Researcher: Which surface does this nanobody cover on its target, a C2HC/C3H-type domain-containing protein?

The target sequence is: IQPPTIICYICGREFGTKSISIHEPQCLKKWHNENNLLPKELRRPEPKKTEVRTIGAKGYYDLDAINEAAWTSAQNQLVPCDNCGRTFLPDRLVVHQRSCKPKTAK

The starting nanobody is: EVQLVESGGGLVQPGGSLTLSCAASGFTVSDYSMAWYRQAPGKKRELVAGVLTSGGTFYMDSVKGRFTISRDNAKNSVYLQMNSLRAEDTAVYYCAARDNYYDYVQYWGQGTLVTVSS

Here is the predicted structure of the unmutated complex.
Amino acid sequence: IQPPTIICYICGREFGTKSISIHEPQCLKKWHNENNLLPKELRRPEPKKTEVRTIGAKGYYDLDAINEAAWTSAQNQLVPCDNCGRTFLPDRLVVHQRSCKPKTAK
Amino acid sequence: EVQLVESGGGLVQPGGSLTLSCAASGFTVSDYSMAWYRQAPGKKRELVAGVLTSGGTFYMDSVKGRFTISRDNAKNSVYLQMNSLRAEDTAVYYCAARDNYYDYVQYWGQGTLVTVSS
């Protein structure tokens, strides 16, 4: 049995429950820095962490629901490459496009 | 080259079961978070289920208790066991892989059609 992991709602990477709280604030700072450097047409609104209901009267967190919401939030940050259709974070898309050939060109 | 190939779709009666398969090539499935999506005609593509590199799983509310996602590392494949199928489960089902470690990229399969109908 593996220890539980939580998906970062910003970048989509998996973290342990303690490390996610250290990662998220830094990830959001990185997100803002990178978003501000993008062309205006690629800039996006700040991702929002979805409130997740607890399970039962004791307030246990629903890890399934947390990760579903975070997966979807991180998905919304990905942008498809017009050439190959794969999706990337915007800063990775710029790097990818330097070498990605258009499918319609010879 | 990364490829995801879905299979196992077909026509099934309400209440029936199907197992979808997603065979991966060009990467090792244990290194990626894997998910199934579906898209019904005229509707938005929606997340159905996912399995993390840690092995943790998650499901959309409407399929919890009916669908099970699993990963078989030896076959480099991901499966979606769909039980108690309903007409609203009719859709093209897509396999997706997300590199959560190095490239932050998501790959898509071509889809397999599931039709739940009398």

Modeller: It covers a patch of strands, helices and loops. CDR2 meets the target's Ile7 and Glu14, CDR3 reaches from Arg13 to Arg86 and Arg92 of the target, and residues from the framework and all three CDRs surround the target's helical Trp71. Numbering is sequential along each chain, without an antibody scheme. All structures and binding effects here are computed rather than measured, so they may be mistaken.

Researcher: With that design as the parent sequence, what does Asn100→Tyr/Val105→Tyr/Gln106→Leu do in CDR3?

Modeller: Predicted binding is about the same. Tyr100 and Tyr105 hydrogen-bond to the target's Gly12 backbone and Arg86, respectively, while Leu106 gives up glutamine's bonds to target Gln75 and Thr87. Gains and losses may cancel, and the parent sequence stays.

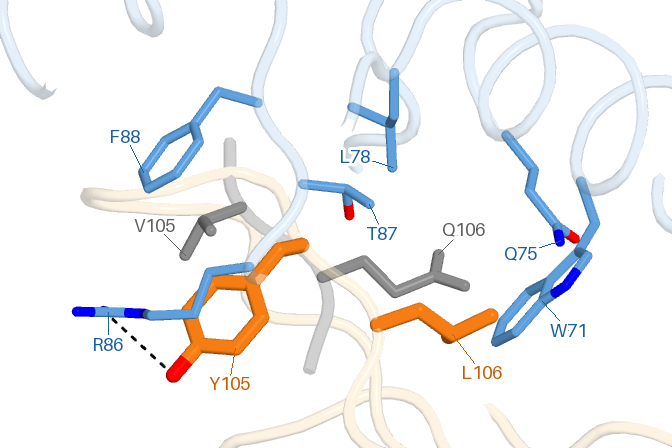
Gln106→Leu and Val105→Tyr near target Gln75, Arg86 and Thr87, with old side chains gray, new ones orange and target residues blue. Throughout, dashed lines are the polar contacts of just the one model drawn; the text follows the consensus of the predictions, so the two can differ.

Researcher: And Tyr32→Ile/Asn100→Gln/Val105→Pro?

Modeller: There is little change in predicted binding, so none is kept. Position 32 in CDR1 has no stable contact either way. The longer Gln100 adds a hydrogen bond to the target's Glu14 backbone, while Pro105 keeps valine's contact with target Phe88 but not Arg86.

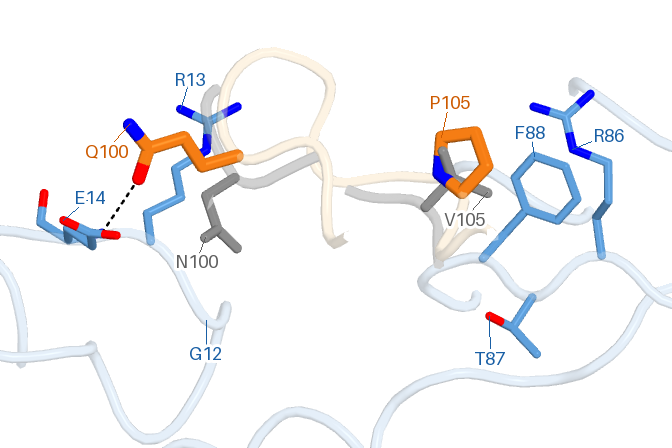
Asn100→Gln and Val105→Pro with target Arg13, Glu14, Arg86 and Phe88.

Researcher: What about Thr53→Ile/Tyr59→Phe/Arg98→Trp?

Modeller: Predicted binding is far weaker, with no reliable placement of the nanobody. In the parent sequence, Thr53 in CDR2 hydrogen-bonds to target Glu14, and Arg98 in CDR3 lies against target Trp71, bonding to its backbone and to Gln75. Hydrophobic replacements may disrupt these polar links, though their effects cannot be separated.

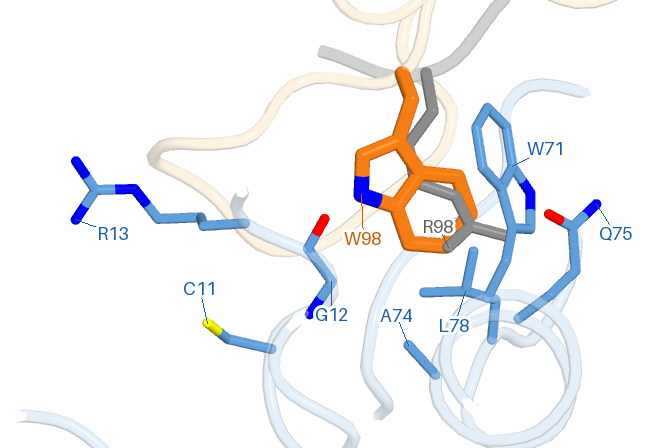
Arg98→Trp beside target Trp71 and Gln75.

Researcher: How does Thr53→Tyr/Asp103→Glu/Tyr107→Ala fare?

Modeller: It leaves predicted binding roughly level and is not adopted. Tyr53 retains a backbone hydrogen bond to target Glu14 but loses threonine's side-chain bond. In CDR3, Glu103 reaches target Arg13 and Leu89, perhaps offsetting that loss and the short Ala107's lost contact with target Arg86.

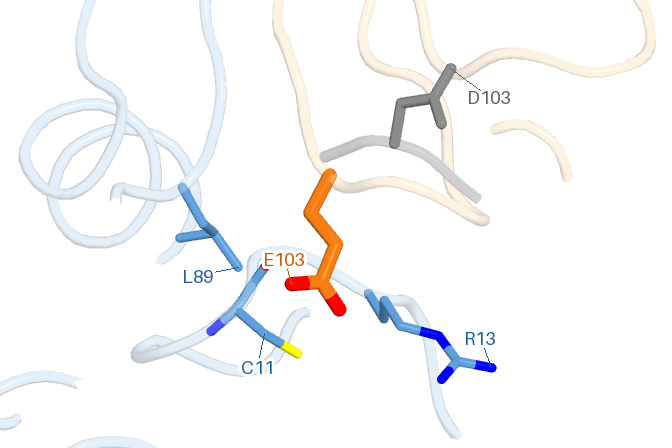
Asp103→Glu near target Arg13 and Leu89, with the old binder overlaid on the new pose.

Researcher: What happens with Arg98→Tyr/Asp103→Tyr?

Modeller: This variant has much weaker predicted binding, and its arrangement is too uncertain to read. Asp103 only grazes target Arg92 in the parent sequence, so losing Arg98's hold on the target helix seems the likelier cause, although a ring at 103 could contribute.

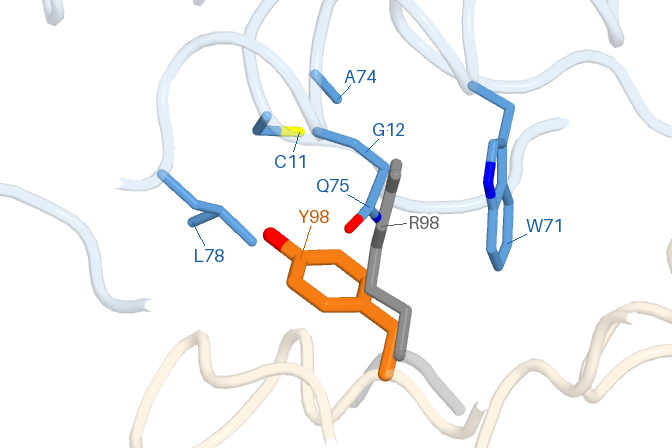
Arg98→Tyr with target Gly12, Trp71 and Gln75.

Researcher: And Ser54→Leu/Asn100→Ser/Val105→Ile?

Modeller: Predicted binding is weaker, without a dependable structure. Ser54 in CDR2 ordinarily hydrogen-bonds to target Thr5, which leucine's side chain cannot do. That may matter, but the substitutions at 100 and 105 also alter residues that touch the target.

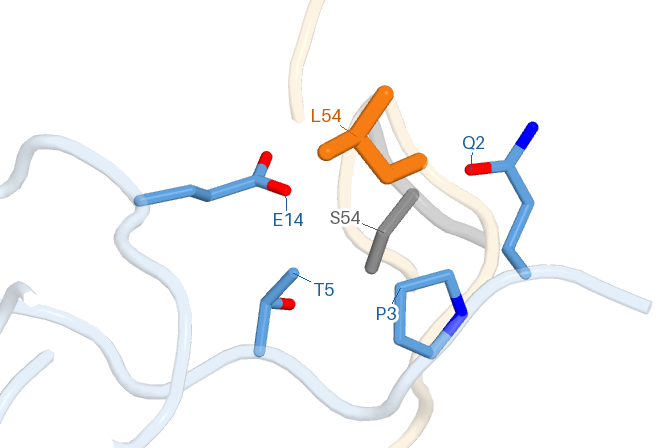
Ser54→Leu beside target Thr5 and Glu14.

Researcher: What comes of Asn100→Gln/Tyr101→Gly/Asp103→Ser?

Modeller: Predicted binding is stronger, and this becomes the parent sequence. Gln100 keeps the backbone bond to target Arg13 and also reaches Glu14, resting against it and bonding to its backbone. Gly101 makes a backbone bond to target Arg13, which tyrosine only brushed, while Ser103 remains peripheral. Glycine's flexibility may help the loop fit along the strand. Gln100 also appears in an earlier neutral variant, so it cannot simply take the credit.

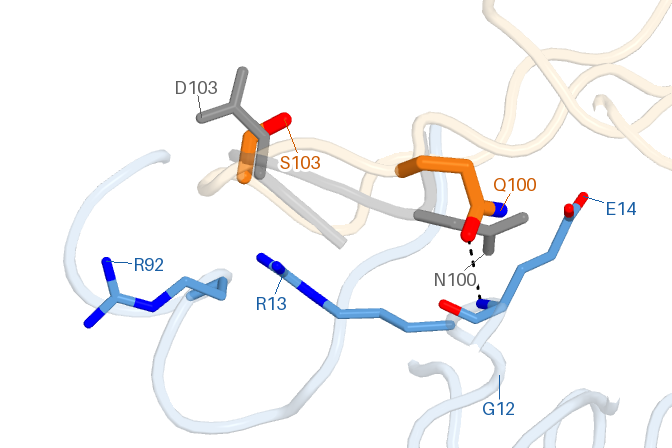
Asn100→Gln and Asp103→Ser near target Arg13, Glu14 and Arg92.

Researcher: From that parent sequence, what does Arg98→Glu/Tyr102→Trp/Gln106→Ser do?

Modeller: It makes predicted binding far weaker, and no trustworthy pose emerges. Arg98 and Gln106 both hydrogen-bond to target Gln75 in the parent sequence, and Tyr102 bonds to target Arg92. Reversing a charge, shortening a side chain and swapping a ring could disturb all these links.

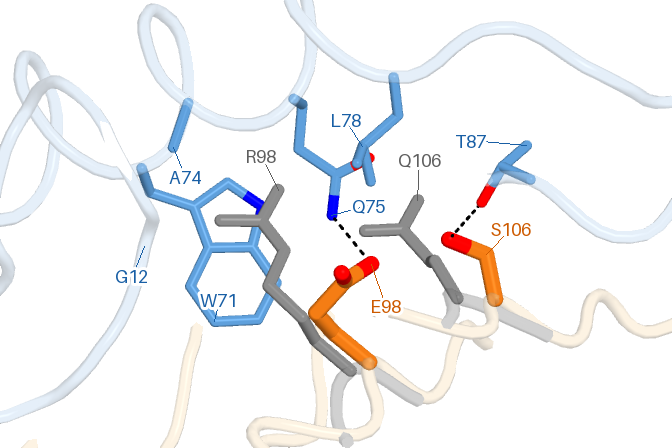
Gln106→Ser and Arg98→Glu with target Trp71, Gln75 and Thr87.

Researcher: How about Thr53→Asn/Phe58→His, both in CDR2?

Modeller: Predicted binding is much weaker, and the new contacts are uncertain. Phe58 lies against the target's Ile7, Asp64, Asn67, Glu68 and Trp71 in the parent sequence. Histidine might cover that surface less well, or asparagine might fit target Glu14 less well than threonine; this pair cannot tell us which.

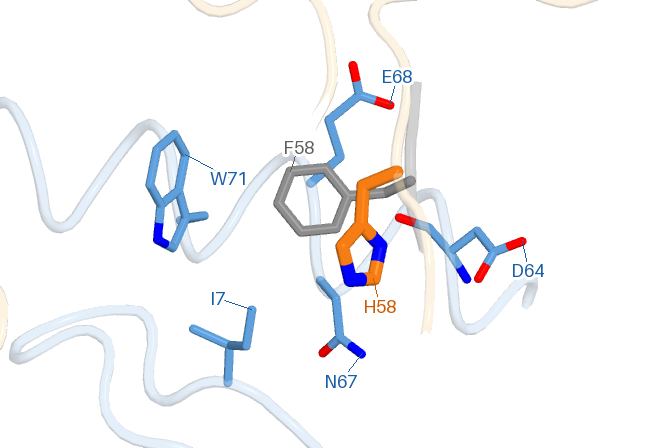
Phe58→His near target Asn67, Glu68 and Trp71.

Researcher: And Ser54→Arg/Phe58→Tyr?

Modeller: Here too predicted binding is far weaker, with no settled pose. Arginine may be too large for serine's place beside target Thr5, and tyrosine adds a hydroxyl that the surface around target Glu68 may not accommodate.

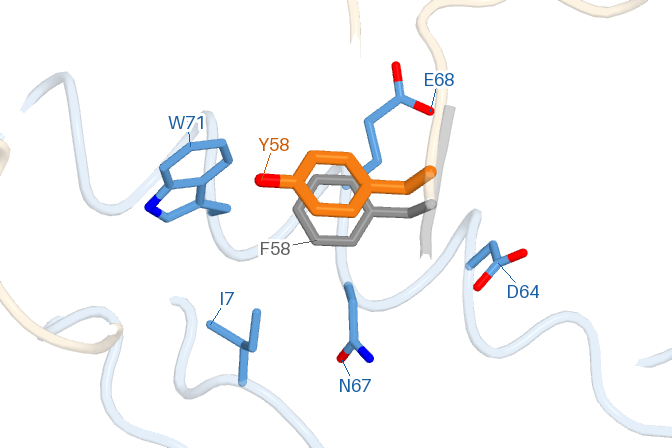
Phe58→Tyr with target Ile7, Glu68 and Trp71.

Researcher: What does Leu52→His/Phe58→Tyr/Arg98→His give?

Modeller: Much weaker predicted binding, and no credible geometry. Leu52 in CDR2 normally rests on target Ile7 and Glu14, where a polar ring may fit poorly. The other substitutions both change residues that meet target Trp71, so the cause is unresolved.

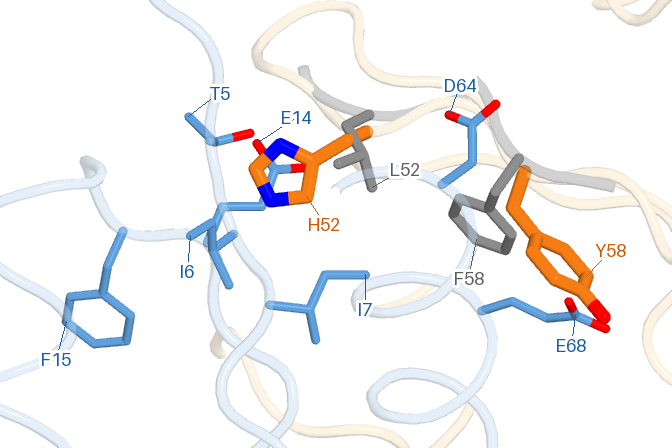
Phe58→Tyr and Leu52→His near target Ile7, Glu14 and Glu68, with the variant overlaid on the earlier design's pose.

Researcher: What about Leu52→Tyr/Arg98→Tyr?

Modeller: Binding is predicted to be far weaker, and the nanobody cannot be placed with confidence. Tyrosine could crowd leucine's spot by target Ile7. Arg98→Tyr now appears in two large losses with different partners, suggesting that a rigid ring replaces that flexible, charged side chain poorly.

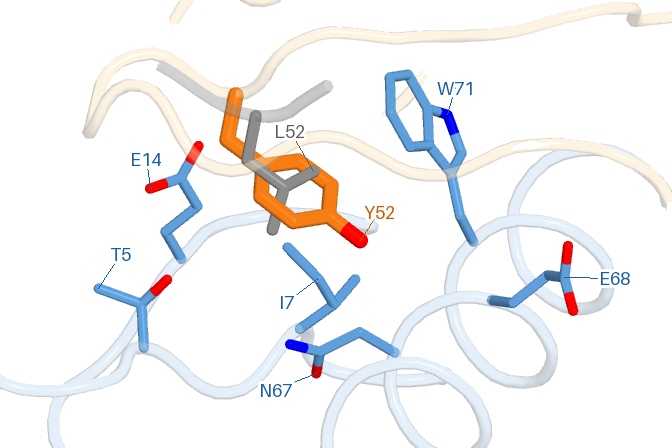
Leu52→Tyr beside target Ile7 and Glu14.

Researcher: And Tyr59→Phe/Arg98→Gly/Gln106→Arg?

Modeller: Predicted binding is weaker. Gly98 loses arginine's contacts with target Trp71 and Gln75. Arg106 bonds to the target's Thr87 backbone, but gives up Gln75 and brings positive charge close to target Arg86. These costs plausibly outweigh a new backbone bond from Phe59 to target Asp64.

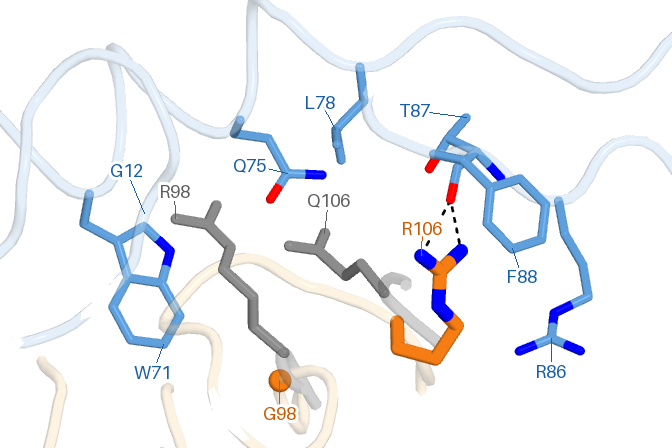
Gln106→Arg and Arg98→Gly with target Trp71, Gln75, Arg86 and Thr87.

Researcher: How does Gln100→His/Gly101→Trp/Ser103→Met compare?

Modeller: Its predicted binding is weaker. Met103 lies against target Arg13, but His100 scarcely reaches that residue and Trp101 has no lasting contact. The hydrogen bonds from these positions to target Arg13 and Glu14 disappear, suggesting that the bulkier loop follows the strand less closely.

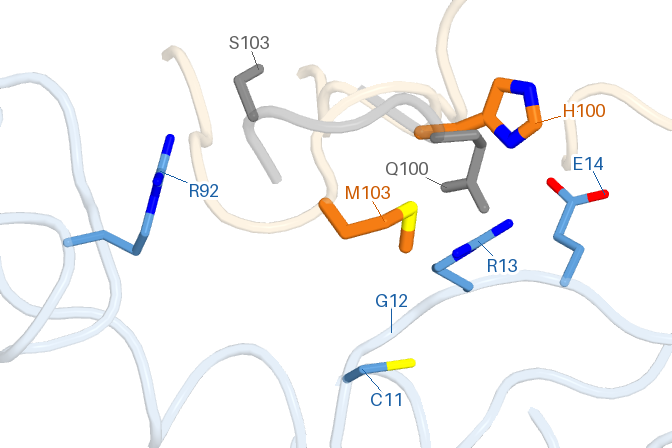
Gln100→His and Ser103→Met near target Arg13 and Glu14.

Researcher: What happens with Thr53→Val/Thr57→Gln?

Modeller: The prediction is for weaker binding. Valine resembles threonine in shape but lacks its hydroxyl, and keeps only the backbone bond to target Glu14. Position 57 just skims target Asp64 before and after. The missing hydroxyl may contribute, although the earlier Tyr53 variant loses the same bond, with different companions, at no net cost.

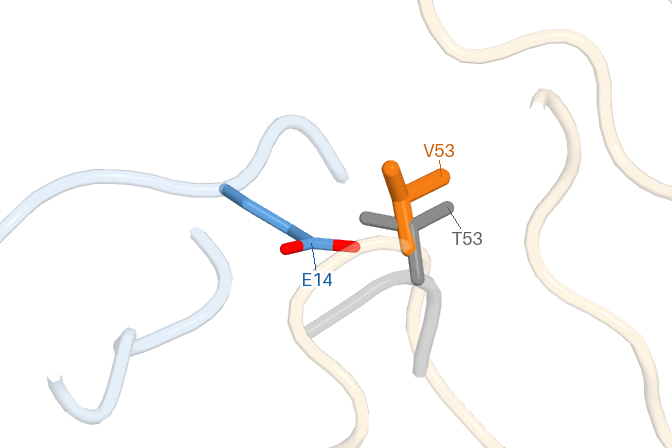
Thr53→Val beside target Glu14.

Researcher: And Phe58→His/Val105→Trp?

Modeller: Predicted binding is stronger, and both substitutions enter the parent sequence. His58 still touches target Asn67 and Trp71, and its polar ring hydrogen-bonds to Glu68. Trp105 meets target Trp71, whereas valine lay against Arg86 and Phe88.

The nanobody also shifts. Its Ser33 and Ala35 leave target Trp71, while framework Tyr37, Lys44 and Arg45 gain contacts with target Thr87, Pro80 and Cys84, respectively. Since His58 accompanies a large loss when paired with Asn53, its value may depend on its partners, and neither substitution here earns the credit alone.

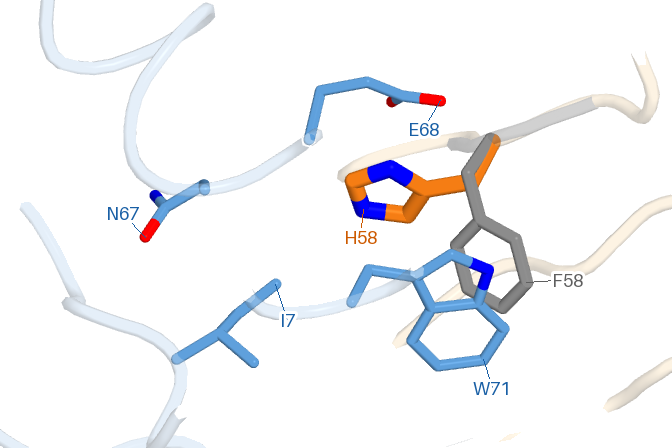
Phe58→His near target Asn67, Glu68 and Trp71, with the old binder overlaid on the new pose.

Researcher: From there, what does Thr53→Tyr/Ser54→Asn/Ser103→Phe do?

Modeller: Predicted binding becomes far weaker, leaving no reliable structure. In the shifted parent sequence, Thr53 and Ser54 each hold target Glu14 through both backbone and side chain, and Ser103 sits against target Cys11. Larger residues may not fit these close contacts, even though Tyr53 is tolerated in an earlier setting.

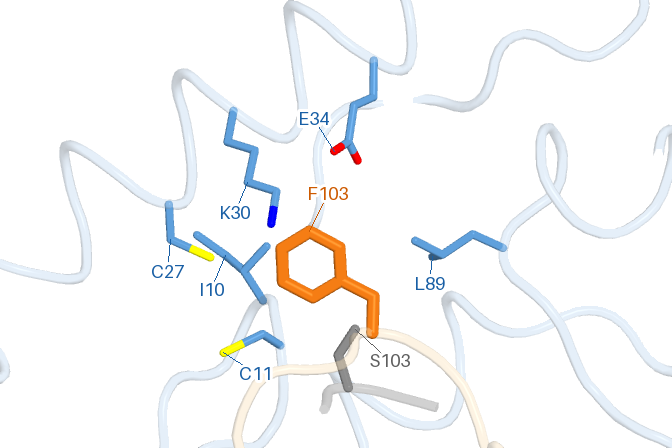
Ser103→Phe with target Cys11 and Leu89.

Researcher: What about Gly101→Tyr/Tyr102→Glu/Ser103→Val?

Modeller: That gives weaker predicted binding. Positions 101 and 102 hardly touch the target before or after, and Val103 adds contacts with target Arg13 and Leu89 while keeping Cys11. The contacts do not explain the loss.

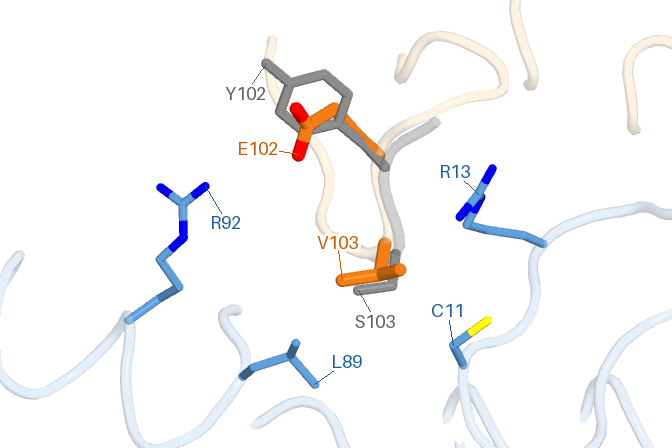
Ser103→Val and Tyr102→Glu near target Cys11, Arg13, Leu89 and Arg92.

Researcher: Which design comes out best overall?

Modeller: The one carrying Phe58→His/Asn100→Gln/Tyr101→Gly/Asp103→Ser/Val105→Trp. Its predicted binding is far stronger than the starting design's, with moderate confidence in the modelled interface.

Its sequence is: EVQLVESGGGLVQPGGSLTLSCAASGFTVSDYSMAWYRQAPGKKRELVAGVLTSGGTHYMDSVKGRFTISRDNAKNSVYLQMNSLRAEDTAVYYCAARDQGYSYWQYWGQGTLVTVSS

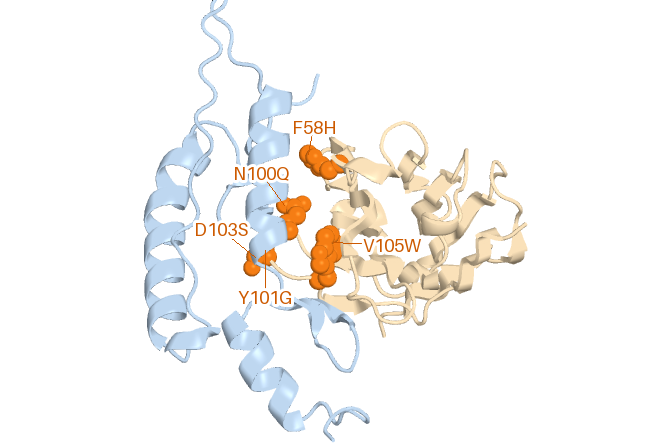
The whole final complex, with the target pale blue, the binder pale orange and side chains that differ from the start as orange spheres.

Researcher: So what does this target want from a binder?

Modeller: The predictions favor small hydroxyl side chains at binder positions 53 and 54 to hold target Glu14, and a hydrophobic surround for target Trp71, supplied by Leu47, Leu52 and Trp105. Paired with Trp105, His58 offers a ring that also bonds to target Glu68. In CDR3, they favor Gln100 with small residues at 101 and 103, near the target's Cys11 to Arg13, while Tyr104 covers target Leu89 and Arg92. The framework contributes too, with Lys44 and Lys64 forming salt bridges to target Asp82 and Glu68, respectively.

They also favor keeping the binder's Arg98, which finally bonds to the target's Gly12 backbone: every variant replacing it has weaker predicted binding. They argue against rings at 52, larger residues at 54, tyrosine at 58 and restoring bulk at 101. Because every variant combines substitutions, these preferences are inferences about residues working together.